# A minibinder interface with a HEPN AbiU2-like protein

A tryptophan set among leucines and a proline marks a largely helical site on the target, a HEPN AbiU2-like domain-containing protein from Burkholderiales. All structures and binding outcomes described here are computed rather than measured.

Target sequence: MKPDYSFENQLKSLEHEANVIANYTYAEMTIQHAASQSKKLLDHLNETPTFWISCTAALQSAAYIALGRVFDQKSPYNLEALMISMERDLTIFGRDALAHRKRNGATSDPAWLDAYLSAAHYPTKADVARLRRNIEKYRCVYERAIMPVRHQYLAHRQAHGNTKVQALFARGKVADLWRLSTFLVRLHSALWGLLHNGRKPLLTPVRFSVNRIYADSSRNSRPHEQIVRETRALMKALEQLPKSSFRS

Starting 72-residue minibinder: MIDEEDPDPELRKAYRKIKRAMKKLKKAGKTKEEIYEIFLKARGKAPRSIWFQLQLAYNLALNKVFSDDDDD

A model of the two together, with the target as the first chain:
Amino acid sequence: MKPDYSFENQLKSLEHEANVIANYTYAEMTIQHAASQSKKLLDHLNETPTFWISCTAALQSAAYIALGRVFDQKSPYNLEALMISMERDLTIFGRDALAHRKRNGATSDPAWLDAYLSAAHYPTKADVARLRRNIEKYRCVYERAIMPVRHQYLAHRQAHGNTKVQALFARGKVADLWRLSTFLVRLHSALWGLLHNGRKPLLTPVRFSVNRIYADSSRNSRPHEQIVRETRALMKALEQLPKSSFRS
Amino acid sequence: MIDEEDPDPELRKAYRKIKRAMKKLKKAGKTKEEIYEIFLKARGKAPRSIWFQLQLAYNLALNKVFSDDDDD
């Protein structure tokens, strides 16, 4: 018997998985980007190369596993279950439901409430169809790029004991992880804004890049950018250390 | 990613060599698994002081060489 799969519980599950995948993916991307831009940093990372190879591979592997929980058709909290919960009862996005959430327990209506509800977006079947088309687009990316690596991991453990598990996950493309991670963050944000604020659930193209995040370092308005800022700060601190004596 | 920035010359050199070899192996029908096994053998012969550099170059080349599959 599956747990409660209300839309709100499905959305909380998506939030958790999107954050986990974003943390792992953007940390790995930021390390790779910083190392590609600084010989001084690269030299420091090369003083302890097995550790950094292992760490970045572990981040990638964990992201692959979490993506499976979101995109795998057998997962109880996958994106299909999320969309079914939305389609089953669109009244959760209706005027009365939004009003209830905006009252937040108040016994009388605020003066602004009627105007807000009149301006809010109430989703249609066309909105759902657009969201499903985007989900299908990114499920195809997962199925082509990520699922075979996870599948070979399981088959490898059954058939051969001498091939390194870390090597299997290191074959994955970080760009595919980034593409999928970014989509999940945007999907959650769109659905959350629809549910709580009556915003049209648009999945505009994401323009995140490590270069843009570096250039935009004075901006601190996006929660999902925190891992990029922290990882960048760590890499800058490592870059500034004197050369280690750990080399042979 | 690496071609537009101020990268380390030796990282850039490693990237170009690995990318070229990887394109050749892909054209020859090698799988990503086979290509990585070849890379691991080559990395094992190199000094450990450049292993992260080589792994980074491999990851960047993989992203570049197999990005064409997404367009096709």

Each variant is compared with its parent, the best design up to that point.

## The N-terminal region and the C-terminal tail

The first variant carries L11A in binder helix 1, where the leucine rests against target S36 and L42. The swap is predicted to destabilize the complex greatly. The variant cannot be placed on the target with confidence, which suggests that alanine is too short to supply the packing that seats this helix.

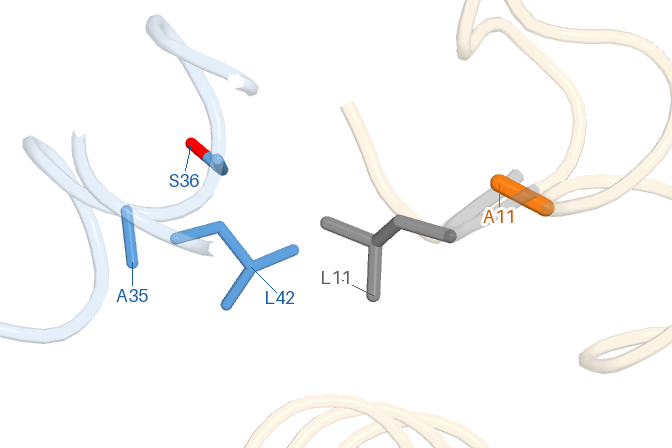
Binder swap L11A beside target A35, S36 and L42, with the old side chain gray, the new one orange and target residues blue. Dashes in these pictures mark polar contacts in a single prediction; a bond that most other predictions lack is treated as absent in the text.

D8V and D70F replace two loop aspartates. Binder D8 forms a salt bridge with target K39, while D70 pairs with target R144, K173 and R179 but lies near the like-charged D176. By the model, this variant is far more likely to bind, and it becomes the parent. V8 lies along target Q37, S38 and K39 and makes a backbone-to-backbone hydrogen bond with S36. F70 covers target V141 and R144 and has a backbone hydrogen bond with R179. Binder E10 takes over the K39 salt bridge, and E5 bonds to target H33. Added nonpolar packing and relief of repulsion may both help, but neither swap is isolated.

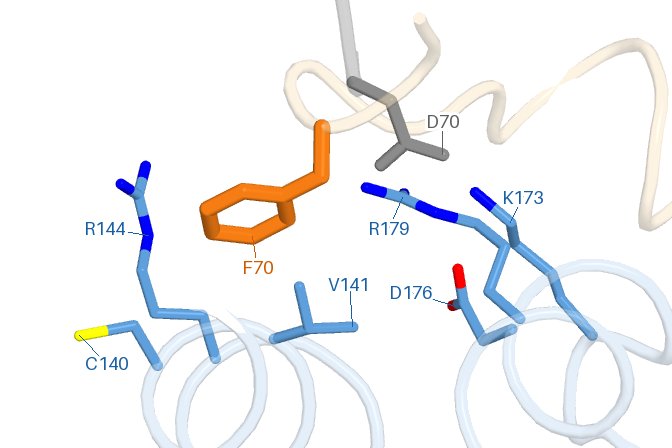
Binder swap D70F with target V141, R144, K173, D176 and R179.

P7M changes a binder loop proline that only grazes target S36 and Q37. It is expected to enhance affinity and is carried forward. The methionine merely brushes S36, and binder E5 loses hydrogen bonds to target H33 and N211, so the contacts do not explain the gain.

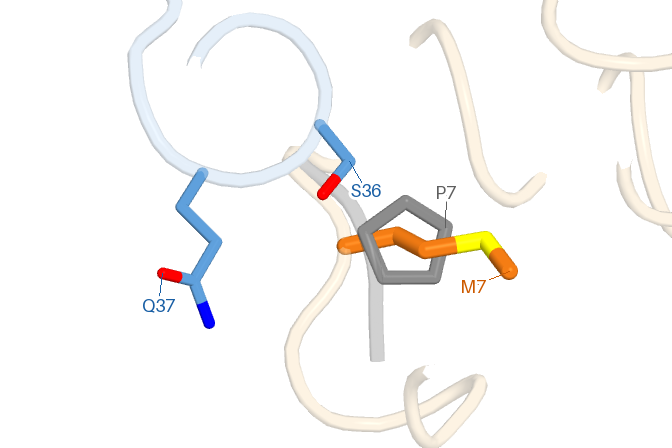
Binder swap P7M near target S36 and Q37.

## The loop before helix 3

R48F and S49Q alter adjacent binder residues. R48 leans on target P49 and hydrogen-bonds to T50, and S49 has a backbone hydrogen bond with target N46. The pair is expected to reduce affinity and is dropped. F48 still meets P49 and Q49 keeps the backbone bond, but the link to T50 is gone. That loss is a plausible cause, since a phenyl ring cannot replace arginine as a hydrogen-bond donor.

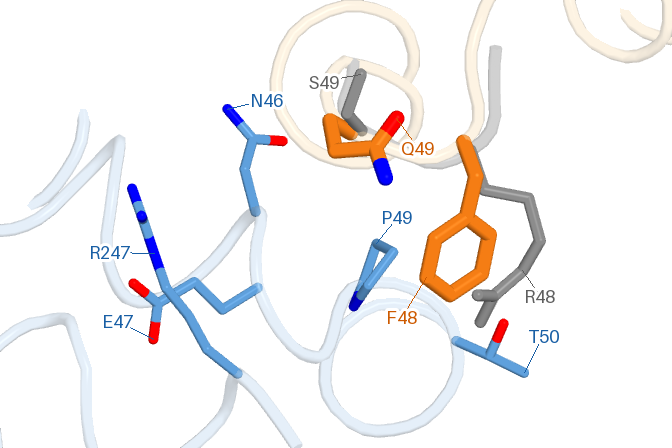
Binder swaps R48F and S49Q with target N46, P49 and T50.

S49T comes with I50H, replacing the same serine and an isoleucine in marginal contact with target N46. Predicted affinity is about the same, so the parent stays. Both new residues only skim N46, and the backbone bond at position 49 disappears, suggesting that it is dispensable here.

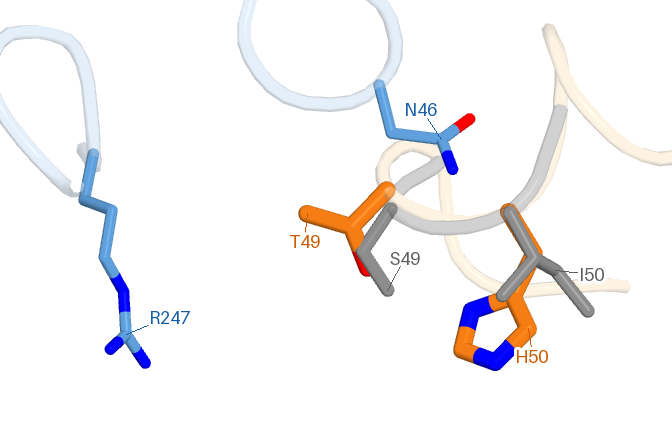
Binder swaps S49T and I50H near target N46 and R247.

## The terminal loops

D6F replaces a binder aspartate at the fringe of target S36 and Q37. The model finds binding about as likely as before, and the swap is not kept. The ring is just as peripheral, so it probably buries little surface.

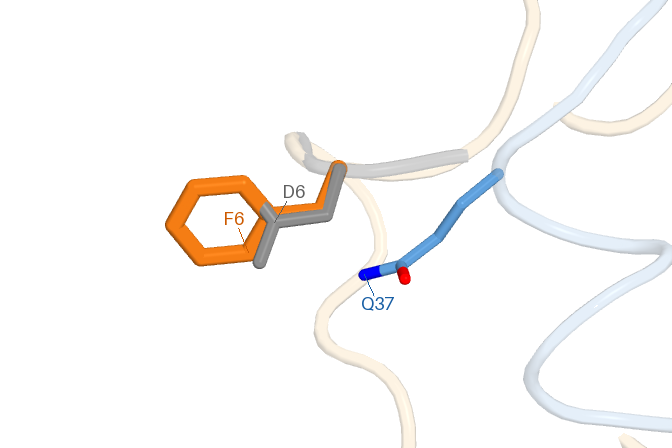
Binder swap D6F beside target Q37.

F70M changes the binder's tail phenylalanine, which in this parent sits against target V141. The predicted stability of the complex hardly moves, and F70 is retained. Methionine contacts both V141 and R179 of the target, so this patch seems to accept a flexible nonpolar chain as readily as a ring.

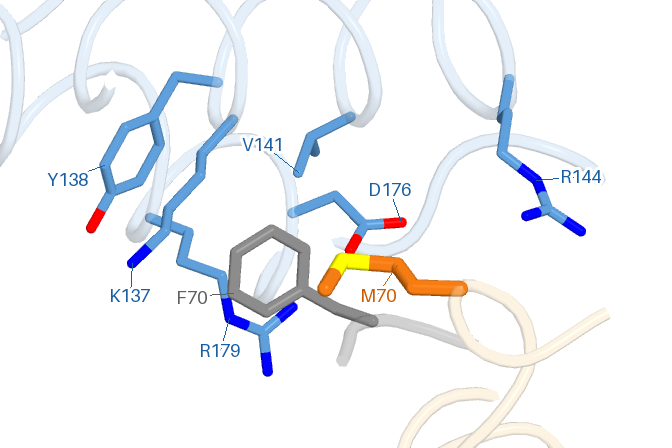
Binder swap F70M with target K137, Y138, V141 and R179.

## Helix 2 and the adjoining loop

In binder helix 2, E33M removes a glutamate that lies against target R171. No appreciable change in affinity is expected, and the parent stands. Methionine turns to target A167 while binder Y36 picks up Q166, apparently an even trade.

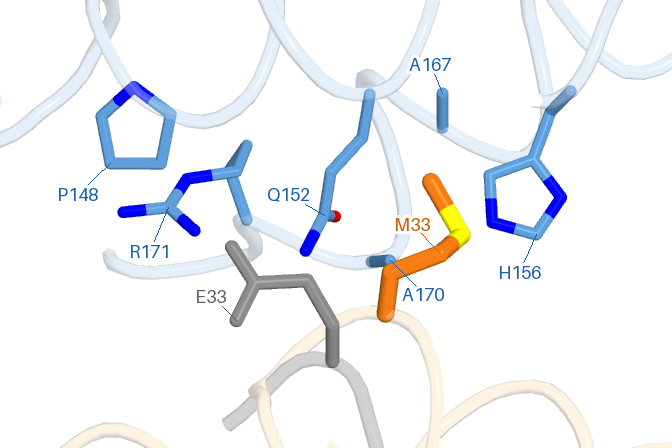
Binder swap E33M among target P148, Q152, A167 and R171.

E33Y puts an aromatic ring in place of the same R171 contact. This variant is about as likely to bind as the parent, by the model, and is set aside. Tyrosine reaches target L168 instead, which suggests that the position has several comparable ways to meet the surface.

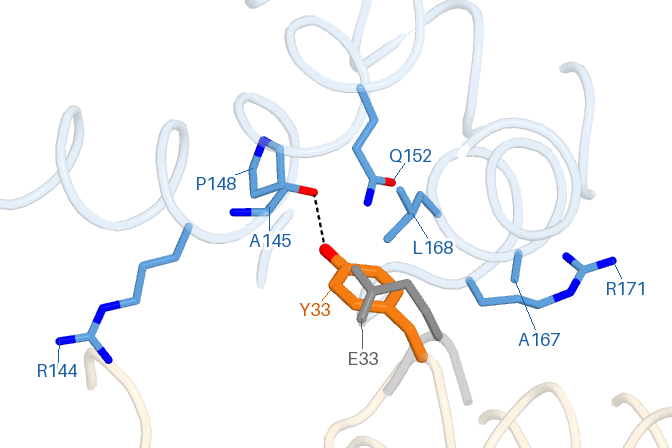
Binder swap E33Y among target P148, A167, L168 and R171.

L40F and R48L change a helix 2 leucine that scarcely reaches target A167 and the arginine that engages target P49 and T50. Together they are predicted to destabilize the complex severely, and neither is kept. F40 meets target T163, and L48 holds P49 without bonding to T50. Farther away, binder L62 leaves target R171 and K173, and binder N63 loses its bond to the V174 backbone. The missing T50 bond may again matter, though the bulkier F40 could also shift the binder.

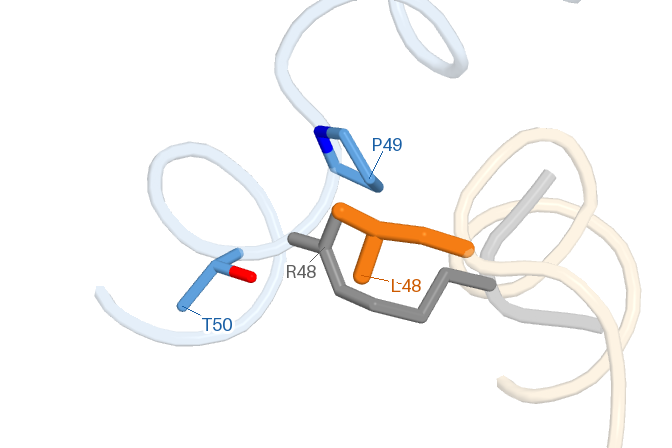
Binder swap R48L with target P49 and T50.

## Helix 3 and its neighbors

D6F is next combined with F52L. Binder D6 is peripheral, whereas F52 nestles among target L42, L45, N46, P49 and the tryptophan, W52. A large reduction in affinity is expected, so the parent is unchanged. F6 stays at the edge, and L52 retains L45, W52 and a backbone bond with N46 but gives up the other packing. Binder F70 also leaves target V141. Because D6F alone is neutral, the smaller side chain at 52 is the likelier cause.

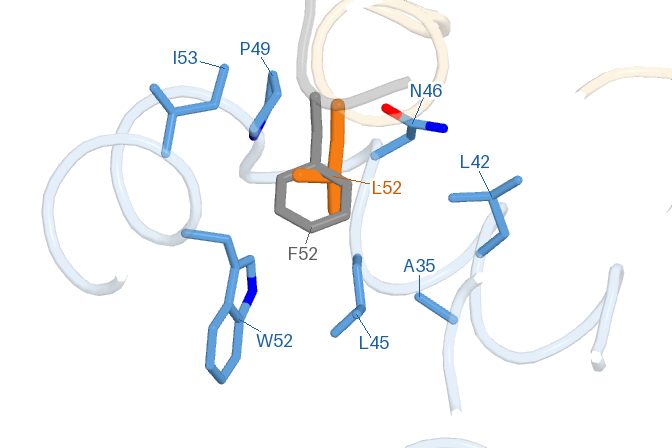
Binder swap F52L with target L42, L45, N46, P49 and W52.

Another variant pairs F52L, in that same pocket, with E10Q, which replaces the binder glutamate salt-bridged to target K39. The model makes it less likely to bind, and it is not adopted. Q10 hydrogen-bonds to target K39 and D43 and touches L42. L52 reaches L42, L45 and W52 but not P49. A less well-filled pocket may be responsible, although the lost salt bridge could contribute.

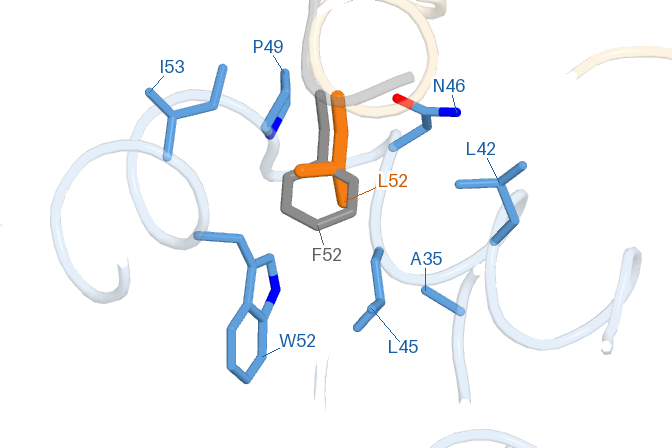
Binder swap F52L amid target A35, L42, L45, P49 and W52.

E33D and L56S shorten two binder side chains, the first resting on target R171 and the second on target Q32 and A35. Their net predicted effect on stability is negligible, and the parent remains. D33 forms a salt bridge with R171 and a hydrogen bond with target Q152, while S56 bonds to Q32. These polar contacts may offset the lost leucine packing.

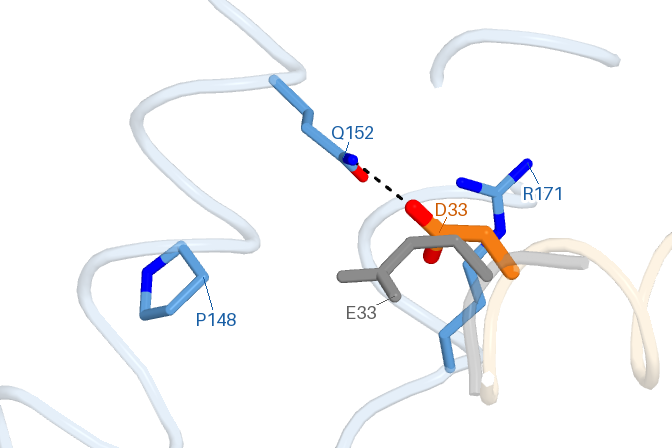
Binder swap E33D with target P148, Q152 and R171.

K32P and N63D affect a helix 2 lysine in faint contact with target K173 and a helix 3 asparagine bonded to the backbone of target V174 and A175. The pair is predicted to stabilize the complex and enters the parent. P32 makes no lasting target contact, while D63 keeps the backbone bonds and also presses against A175. Binder D68 gains a salt bridge with target R179, though it nears D176. A carboxylate suits backbone NH groups, and removing a lysine near K173 may ease repulsion, but the contributions cannot be separated.

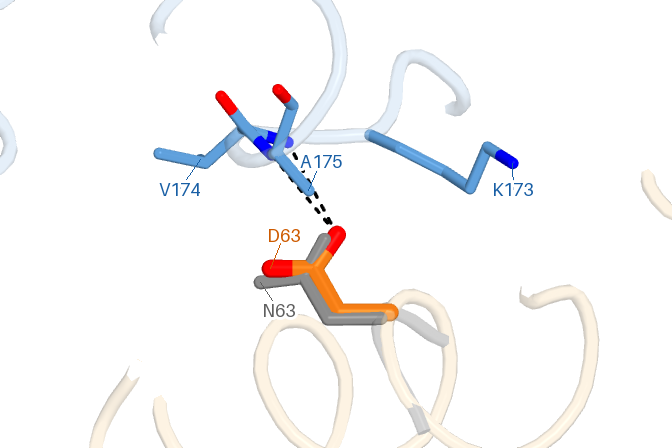
Binder swap N63D beside target K173, V174 and A175.

F52L is then made alone, removing the binder ring that contacts target L42, L45, N46, P49 and W52. The swap is expected to reduce affinity, so phenylalanine stays. Leucine keeps the N46 backbone bond but packs only against L45 and W52, and binder Q53 loses a hydrogen bond to N46. The broad ring probably spans this pocket better, consistent with all three F52L variants, although the size of the penalty varies.

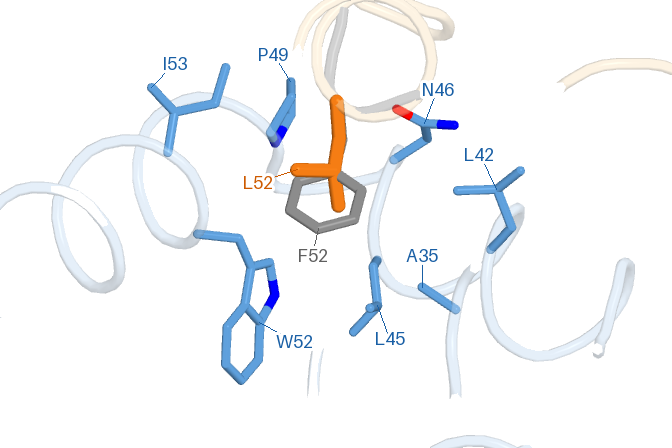
Binder swap F52L facing target L42, L45, N46, P49 and W52.

## The whole interface

The best design carries P7M, D8V, K32P, N63D and D70F. By the model, it is far more likely to bind than the starting design, and its interface is predicted with confidence.

Final sequence: MIDEEDMVPELRKAYRKIKRAMKKLKKAGKTPEEIYEIFLKARGKAPRSIWFQLQLAYNLALDKVFSDDFDD

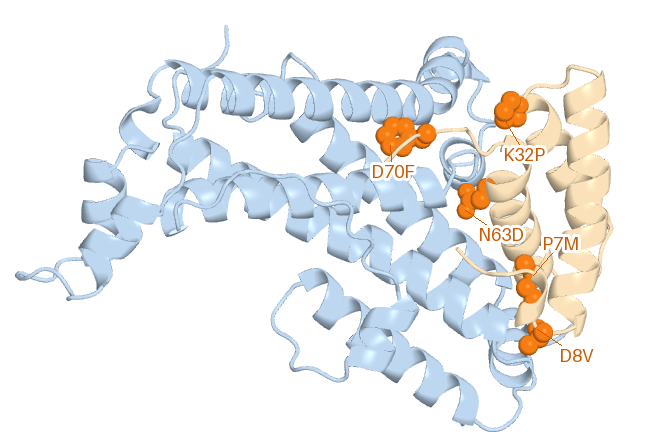
The final complex, with the target pale blue, the binder pale orange and side chains that differ from the start as orange spheres.

The predictions favor a binder with phenylalanine at 52 in the pocket around target W52, leucine at 11 against target S36 and, on the evidence of paired swaps, arginine at 48 bonding to target T50. They also favor valine at 8 together with a large nonpolar residue at 70, where phenylalanine and methionine serve similarly against target V141. Aspartate at 63, facing the target backbone at V174 and A175, is preferred in combination with proline at 32. Methionine is preferred at 7, for no reason evident in the contacts.

Binder positions 6 and 33 tolerate the side chains tried, with no predicted gain from added bulk. The changes the model disfavors are shrinking the nonpolar side chains at 11 or 52 and combinations that replace R48 with a residue unable to hydrogen-bond through its side chain.